# Tuning a nanobody against a BrnT family toxin

The target, a bacterial BrnT family toxin: MAGELDWEAALVWVDDRFEYNETRMIALAPKTEILYYVAFVDRGDVRRIISLRRANRREVKHYVENL

The starting nanobody: QVQLQESGGGLVQAGGSLRLSCAASGGSSSPFYMAWFRQAPGKAREFAAGITWDDGGGDYEDSVKGRFTISRDNAKNTMYLQMNSLKPEDTAVYYCAAFYLRYDASTGRIRPEAYWGKGTQVTVSS

This is the structural model for those sequences.
């Protein structure tokens, strides 16, 4: 699922809501014609997906505001 | 190729109502989001209301919440804005915007695309 996301079209930022042991990232990234919310951590050259779901309305709006 | 046609604007007295329509044509797929933006004289264009196409859920700026209702008709690829209890400060050109996630066969990537209408004037007199 996450390997089919279009990261080049993604809106990405650092998740600073909490103190994490690692830098946690959030992305709004399309797959096919659907926008997804992704929380992830990069460890070296490996990306670990923490959570993946369809973007909600506020997140879709946020994505379109940044086009 | 996507074209947006707004209609329903006009002159109305304060407290009145108008219903705007925006029909999308020329696309091979549906948008994932459509929205109304408005631009008052001497001001920047700003978001007024938006709709997530798959579930019909609406988003509203605080100044219009409770007075404006956004909706859509999937069969007609048409978005509507019901504007009630209109105030002089609602006077603006209202622009329809439609947002697509398009597969680009030449690159193999998803390309987000935005299309805009020409706008429709809404004038609210006291």
């Amino acid at each position: 699922m996450a390997g089919e996301l279009d990261w080049e079209a993604a809106l990405v930022w650092v998740d600073d809501r909490f103190e994490y042991n690692e830098t946690r990232m959030i992305a709004l990234a399309p797959k096919t014609e659907i926008l997804y919310y992704v929380a992830f951590v990069d460890r070296g050259d490996v990306r670990r997906i923490i959570s993946l779901r369809r973007a909600n309305r506020r997140e879709v709006k946020h994505y379109v505001e940044n086009l | 190729q996507v074209q947006l046609q707004e209609s329903g604007g006009g002159l109305v007295q304060a407290g009145g109502s108008l219903r705007l329509s925006c029909a999308a044509s020329g696309g091979s797929s549906s948008p994932f989001y459509m929205a109304w933006f408005r631009q008052a004289p001497g001001k920047a264009r700003e978001f007024a209301a938006g709709i997530t196409w798959d579930d019909g859920g609406g988003d509203y700026e605080d100044s219009v919440k409770g007075r404006f209702t956004i909706s859509r008709d999937n069969a007609k690829n048409t978005m509507y804005l019901q504007m009630n209890s209109l105030k002089p400060e609602d006077t603006a050109v209202y622009y329809c915007a439609a947002f697509y996630l398009r597969y680009d066969a030449s690159t193999g990537r998803i390309r987000p695309e935005a299309y805009w209408g020409k706008g429709t004037q809404v004038t609210v007199s006291s």

The site on the toxin includes a helical stretch from Arg57 to Val64, strand residues Pro30, Ile34, Leu35 and Arg54, and loops carrying Leu67 and the acidic Asp6, Glu8 and Glu33. The nanobody's CDR1 and CDR2 mostly face the helical stretch, while CDR3 reaches across to the strands and loops.

Nothing here is measured in a lab: every structure and every outcome is a computed prediction. Each mutant is built on, and compared with, the incumbent, meaning the best design so far. All mutations are in the nanobody, which is numbered sequentially rather than by an antibody scheme.

## 1. F32L, L101I

Phe32 in CDR1 rests on the toxin's Val60, Tyr63 and Val64, and Leu101 in CDR3 on its Pro30, Glu33 and Ile34. Predicted affinity falls sharply, and no reliable complex emerges. Both replacements are still hydrophobic, so shape probably matters in at least one of these spots.

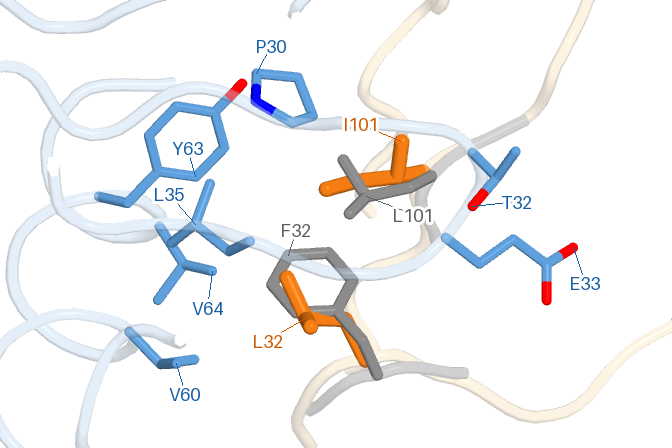
L101I and F32L by toxin Pro30, Glu33, Val60 and Tyr63, with old side chains gray, new ones orange and target residues blue. The close-ups each come from a single predicted structure, whose polar contacts are dashed; the text goes by what most predictions agree on, which may be fewer bonds.

## 2. G58W, L101H, R109H

Gly58 in CDR2 grazes the toxin's Arg57, and Leu101 lies against its Pro30, Glu33 and Ile34. Arg109 in CDR3 packs against the toxin's Asp6 and forms a salt bridge with its Glu8.

The result is a steep fall in predicted affinity, with no trustworthy pose. Histidine is more polar than leucine and, being mostly neutral, a poor substitute for arginine, though the bulky tryptophan could equally be responsible.

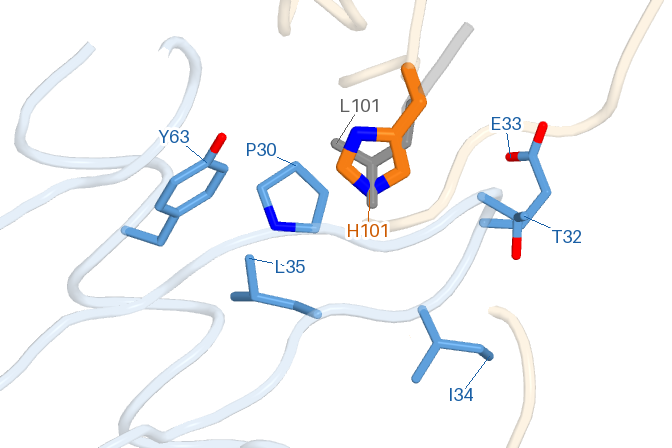
L101H among toxin Pro30, Glu33, Ile34 and Tyr63.

## 3. F32E, T52R, L101Y, R109T

Phe32, Leu101 and Arg109 hold the contacts just described, and Thr52 in CDR2 leans on the toxin's Arg57. Predicted affinity drops far below the incumbent's, and the binding mode is unresolved. Likely liabilities include an acid on a hydrophobic surface, one arginine facing another, and the removal of a salt-bridging side chain.

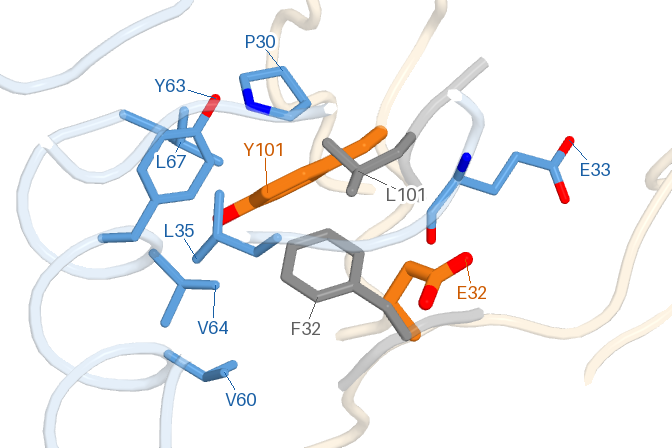
L101Y and F32E, laid onto the earlier design's pose, near toxin Pro30, Glu33, Val60 and Tyr63.

## 4. G57P, I110Y

The nanobody's Gly57 only brushes the toxin's Arg57. Ile110 in CDR3 packs against toxin Asp6, Pro30 and Thr32, and makes a backbone hydrogen bond to that aspartate.

Predicted affinity rises, and this mutant becomes the incumbent. Pro57 makes a backbone hydrogen bond to toxin Arg57, Tyr110 trades the old contacts for toxin Thr32 and Glu33, and the nanobody's Pro112 reaches toxin Tyr63. A stiffer CDR2 or a better-seated CDR3 could explain the gain.

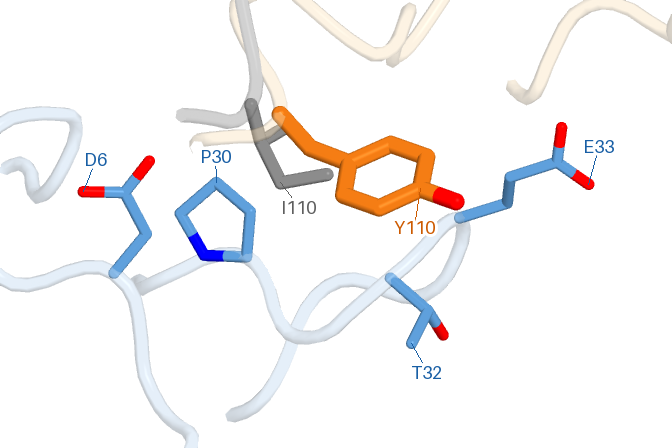
I110Y beside toxin Asp6, Pro30, Thr32 and Glu33.

## 5. T52V, D59N, L101F, R102L

In CDR2, Thr52 touches the toxin's Arg57 and Val60, while Asp59 forms a salt bridge with that arginine and packs against toxin Lys61. Leu101 covers toxin Pro30, Glu33 and Ile34, and Arg102 has no lasting contact.

Predicted affinity climbs, so all four mutations carry forward. Phe101 leaves toxin Ile34 but extends to Leu35 and Tyr63, plausibly filling this largely hydrophobic patch better. Val52 and Asn59 keep their predecessors' packing, without the salt bridge. Pro57 packs against toxin Arg57, and Leu102 stays off the interface.

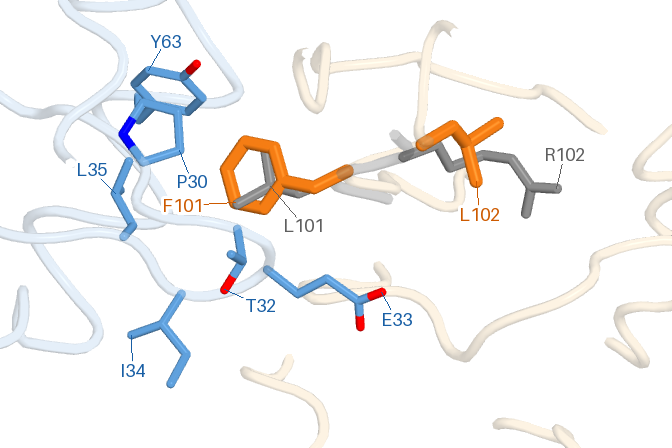
L101F and R102L, with toxin Pro30, Glu33, Leu35 and Tyr63.

## 6. S29Y, Y33R

In CDR1, Ser29 skims the toxin's Glu33, and Tyr33 lies on its Val60, Lys61 and Val64. Predicted affinity plunges, leaving no dependable pose. Arginine seems ill suited to valines and a lysine, although the added bulk at position 29 may contribute.

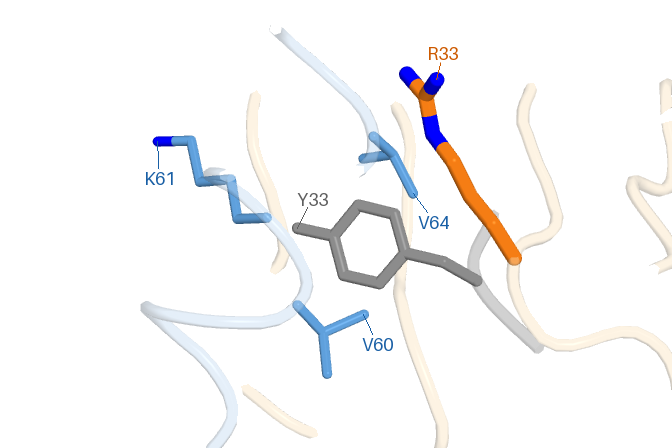
Y33R against toxin Val60, Lys61 and Val64.

## 7. F99H, F101A, P112A

In CDR3, Phe99 covers the toxin's Val64 and Leu67, Phe101 the patch around its Pro30, and Pro112 its Ala9 and Leu67. Predicted affinity falls a long way, and the complex cannot be modelled with confidence. Each mutation removes hydrophobic surface, which probably leaves the loop too little grip.

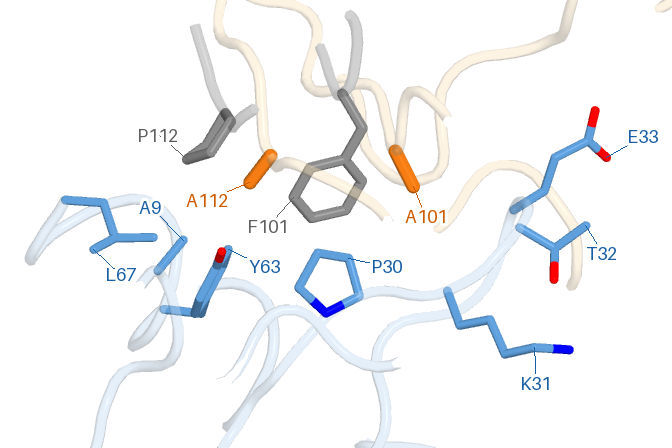
F101A and P112A near toxin Ala9, Pro30, Tyr63 and Leu67.

## 8. N59D, A105S, Y110S, P112V

Asn59 sits against the toxin's Arg57 and Lys61, Tyr110 against its Thr32 and Glu33, and Pro112 against its Ala9 and Leu67. Ala105 makes no steady contact.

Predicted affinity holds about level, and the incumbent stays. Asp59 regains the salt bridge to toxin Arg57, but the nanobody's Asp54 loses its own to toxin Arg54. Ser110 hydrogen-bonds to toxin Asp6 and Thr32, and Val112 packs against toxin Tyr63 and Leu67. Gains and losses may cancel, and a ring at position 110 appears dispensable here.

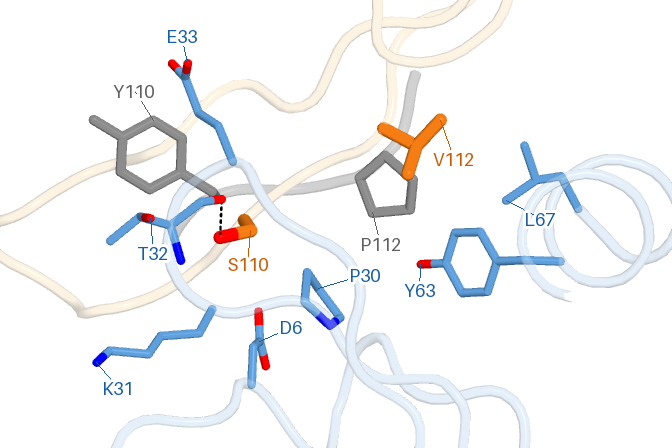
Y110S and P112V with toxin Asp6, Thr32, Tyr63 and Leu67.

## 9. S29N, V52W, N59D, P112I

Ser29 is just within reach of the toxin's Glu33, and Val52 nestles against its Arg57 and Val60. Asn59 and Pro112 sit as before.

A large fall in predicted affinity follows, with no convincing pose. The starting design accommodates Asp59, so crowding by Trp52 is a likelier cause, though the other mutations cannot be excluded.

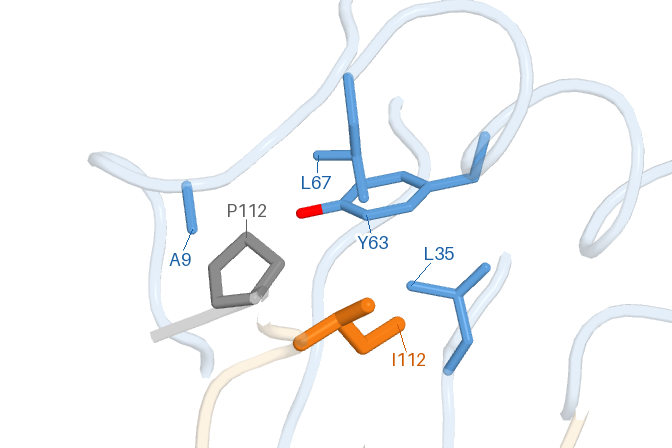
P112I beside toxin Ala9, Leu35, Tyr63 and Leu67.

## 10. G56T, P57G, Y103R

The nanobody's Pro57 packs against the toxin's Arg57, while Gly56 and Tyr103 have no persistent contacts. Predicted affinity rises, making this the new incumbent.

Of the new residues, only Gly57 even grazes the toxin. Elsewhere, Asp55 gains a salt bridge to toxin Arg57, Asn59 hydrogen-bonds to that arginine's backbone, and Phe101 adds toxin Ile34. The benefit therefore looks indirect, perhaps from the loops resettling.

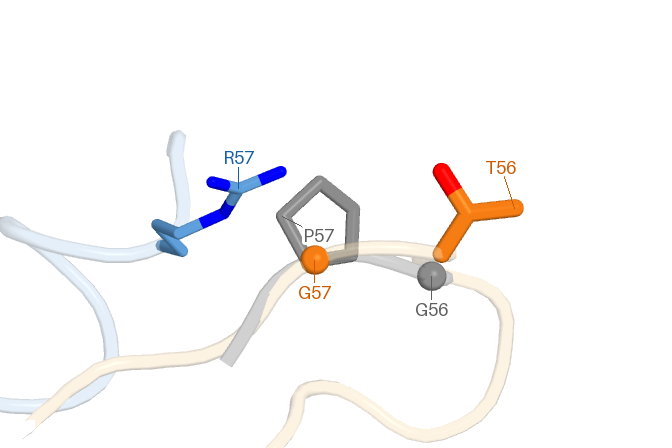
P57G and G56T near toxin Arg57.

## 11. N59D, Y110T

Asn59 holds the backbone of the toxin's Arg57 and packs against that residue and Lys61. Tyr110 lies on toxin Thr32 and Glu33, now with a backbone hydrogen bond to Asp6.

Predicted affinity falls. Asp59 makes only glancing contact and forms no salt bridge, so opposite charges do not guarantee pairing. Thr110 adds a hydrogen bond to toxin Asp6, but Phe101 loses toxin Ile34 and Arg109 loses Asp6. These losses may outweigh the new bonding.

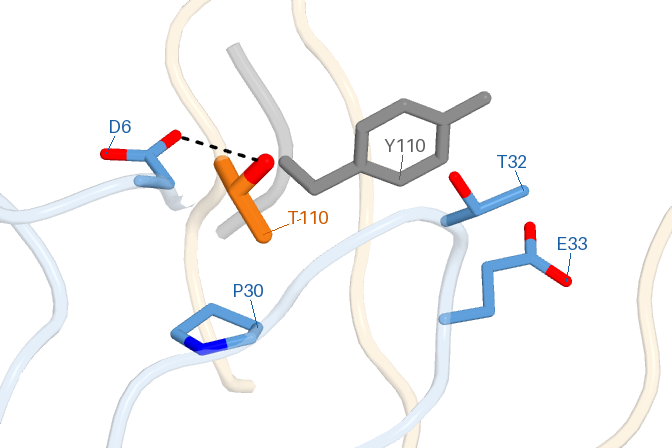
Y110T with toxin Asp6, Pro30, Thr32 and Glu33.

## 12. V52A, F101P

Val52 contacts the toxin's Arg57 and Val60, and Phe101 spans its Pro30, Glu33, Ile34, Leu35 and Tyr63. Predicted affinity tumbles, and no credible pose remains. Both side chains shrink, probably leaving gaps, and proline may also distort CDR3.

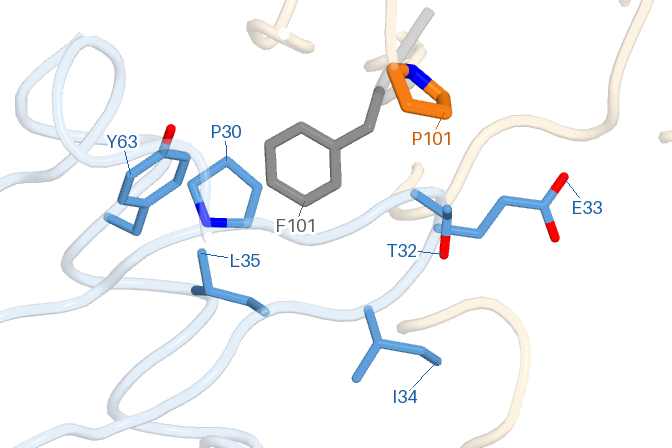
F101P among toxin Pro30, Glu33, Ile34, Leu35 and Tyr63.

## 13. Y33T, F99L, R109H, Y110F

Tyr33 and Phe99 both press on the toxin's Val64, Arg109 pairs with its Glu8, and Tyr110 lies on its Thr32 and Glu33. Predicted affinity is far lower, and the placement is uncertain. Losing the rings over the helix or the charge facing toxin Glu8 could each account for it.

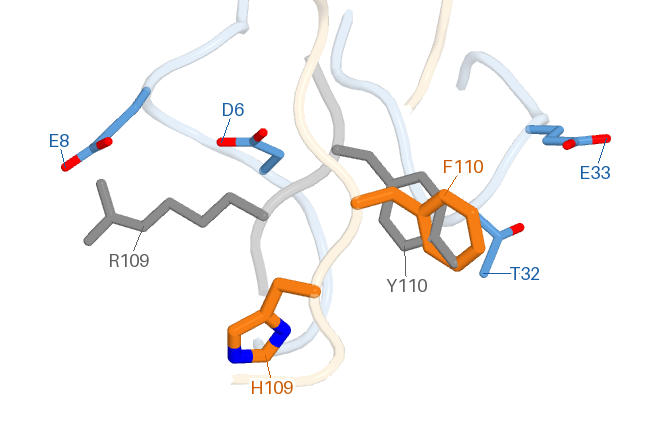
Y110F and R109H near toxin Asp6, Glu8, Thr32 and Glu33.

## 14. N59G, F101Y

Asn59 grips the toxin's Arg57 and Lys61, and Phe101 occupies the patch between its Pro30 and Tyr63. Predicted affinity falls heavily.

Gly59 scarcely reaches toxin Arg57. Tyr101 shifts away from toxin Leu35 and Tyr63 to hydrogen-bond with Asp6, while Arg109 loses its packing and Tyr110 its backbone hydrogen bond. The hydroxyl may draw the ring toward a polar partner and unsettle CDR3, although the loss of Asn59 could matter too.

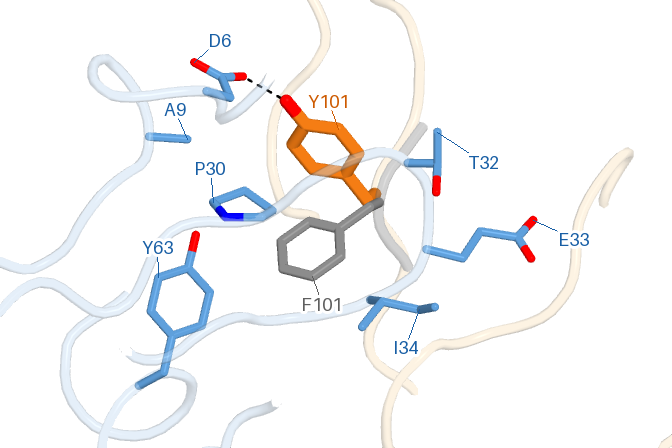
F101Y with toxin Asp6, Pro30, Thr32 and Tyr63.

## 15. Y33L, F101W, Y110V

Tyr33 covers the toxin's Val60, Lys61 and Val64, Phe101 the patch around its Pro30, and Tyr110 its Thr32 and Glu33. The mutant shows a large drop in predicted affinity.

Trp101 hydrogen-bonds to the backbone of toxin Glu33 but misses Ile34. Leu33 loses toxin Lys61, and Val110 moves toward toxin Pro30. Phe32 also slips off toxin Tyr63, and the nanobody's Glu61 nears the like-charged toxin Glu65, suggesting a less favorable fit overall.

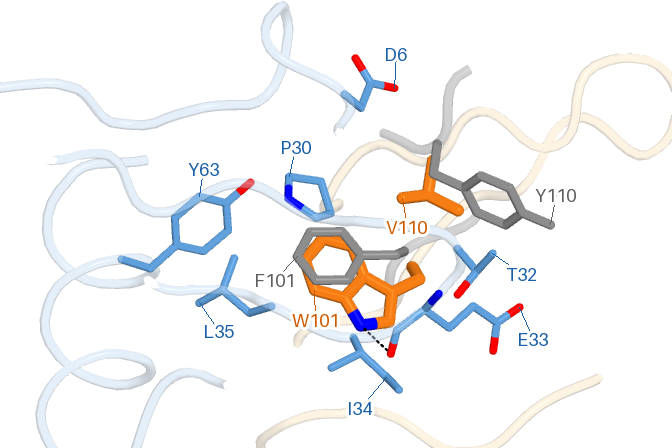
F101W and Y110V near toxin Pro30, Thr32, Glu33 and Leu35.

## 16. V52T, F99Y, F101L, Y110I

Val52 meets the toxin's Arg57 and Val60, and Phe99 its Val64 and Leu67. Phe101 and Tyr110 flank its Glu33. Predicted affinity declines, and the incumbent stands.

Thr52 and Tyr99 keep the same partners, and Ile110 returns to its starting contacts. Leu101 falls short of toxin Leu35 and Tyr63, while Asp55 and Asn59 lose their polar links to toxin Arg57. Reduced packing and a looser CDR2 may both contribute.

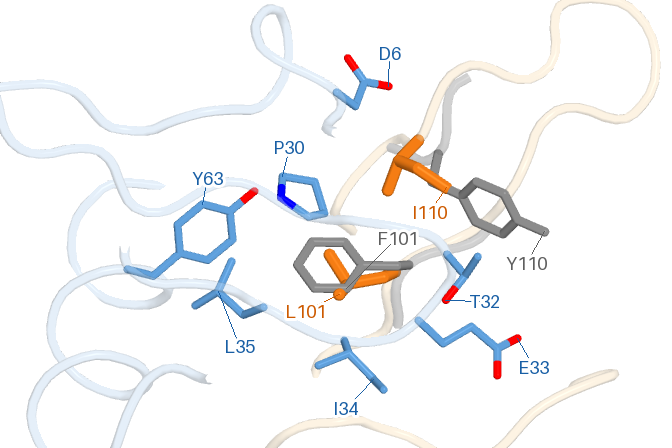
F101L and Y110I with toxin Asp6, Pro30, Ile34 and Tyr63.

## What this target wants

The best design is mutant 10: QVQLQESGGGLVQAGGSLRLSCAASGGSSSPFYMAWFRQAPGKAREFAAGIVWDDTGGNYEDSVKGRFTISRDNAKNTMYLQMNSLKPEDTAVYYCAAFYFLRDASTGRYRPEAYWGKGTQVTVSS

It carries T52V, G56T, D59N, L101F, R102L, Y103R and I110Y. Its predicted affinity is far above the starting design's, though the modelled interface is only moderately confident.

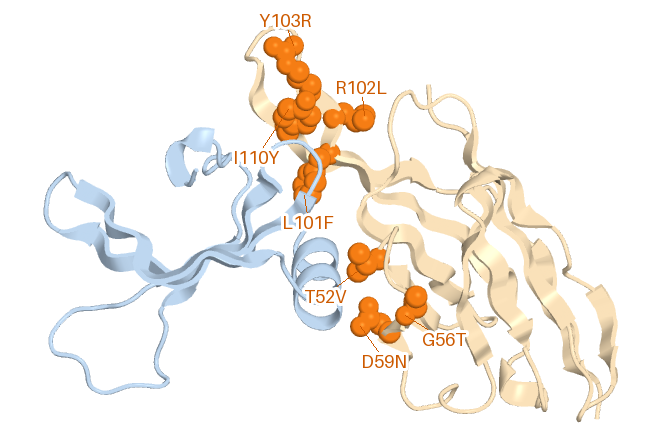
The final complex, with the toxin pale blue, the nanobody pale orange and side chains that differ from the start as orange spheres.

Because mutations always come in groups, individual preferences are inferences. The predictions favor aromatic cover for the toxin's Val60, Tyr63, Val64 and Leu67, supplied by the nanobody's Phe32, Tyr33 and Phe99, with help from Pro112. At nanobody position 101 they favor phenylalanine, which reaches from toxin Pro30 to Tyr63. Leucine is workable there, but every other replacement appears only in mutants with much lower predicted affinity.

Around that core, the predictions favor a compact valine or threonine at nanobody position 52, and Asp55 and Asn59 engaging toxin Arg57. They also favor keeping Asp54 opposite toxin Arg54, Arg109 opposite toxin Glu8, and framework Phe47 against toxin Lys61. Nanobody position 110 is more permissive, with tyrosine in the best design. What they suggest avoiding is charge or lost bulk at the aromatic positions, large side chains at position 52, and new hydrogen bonds bought at the cost of packing.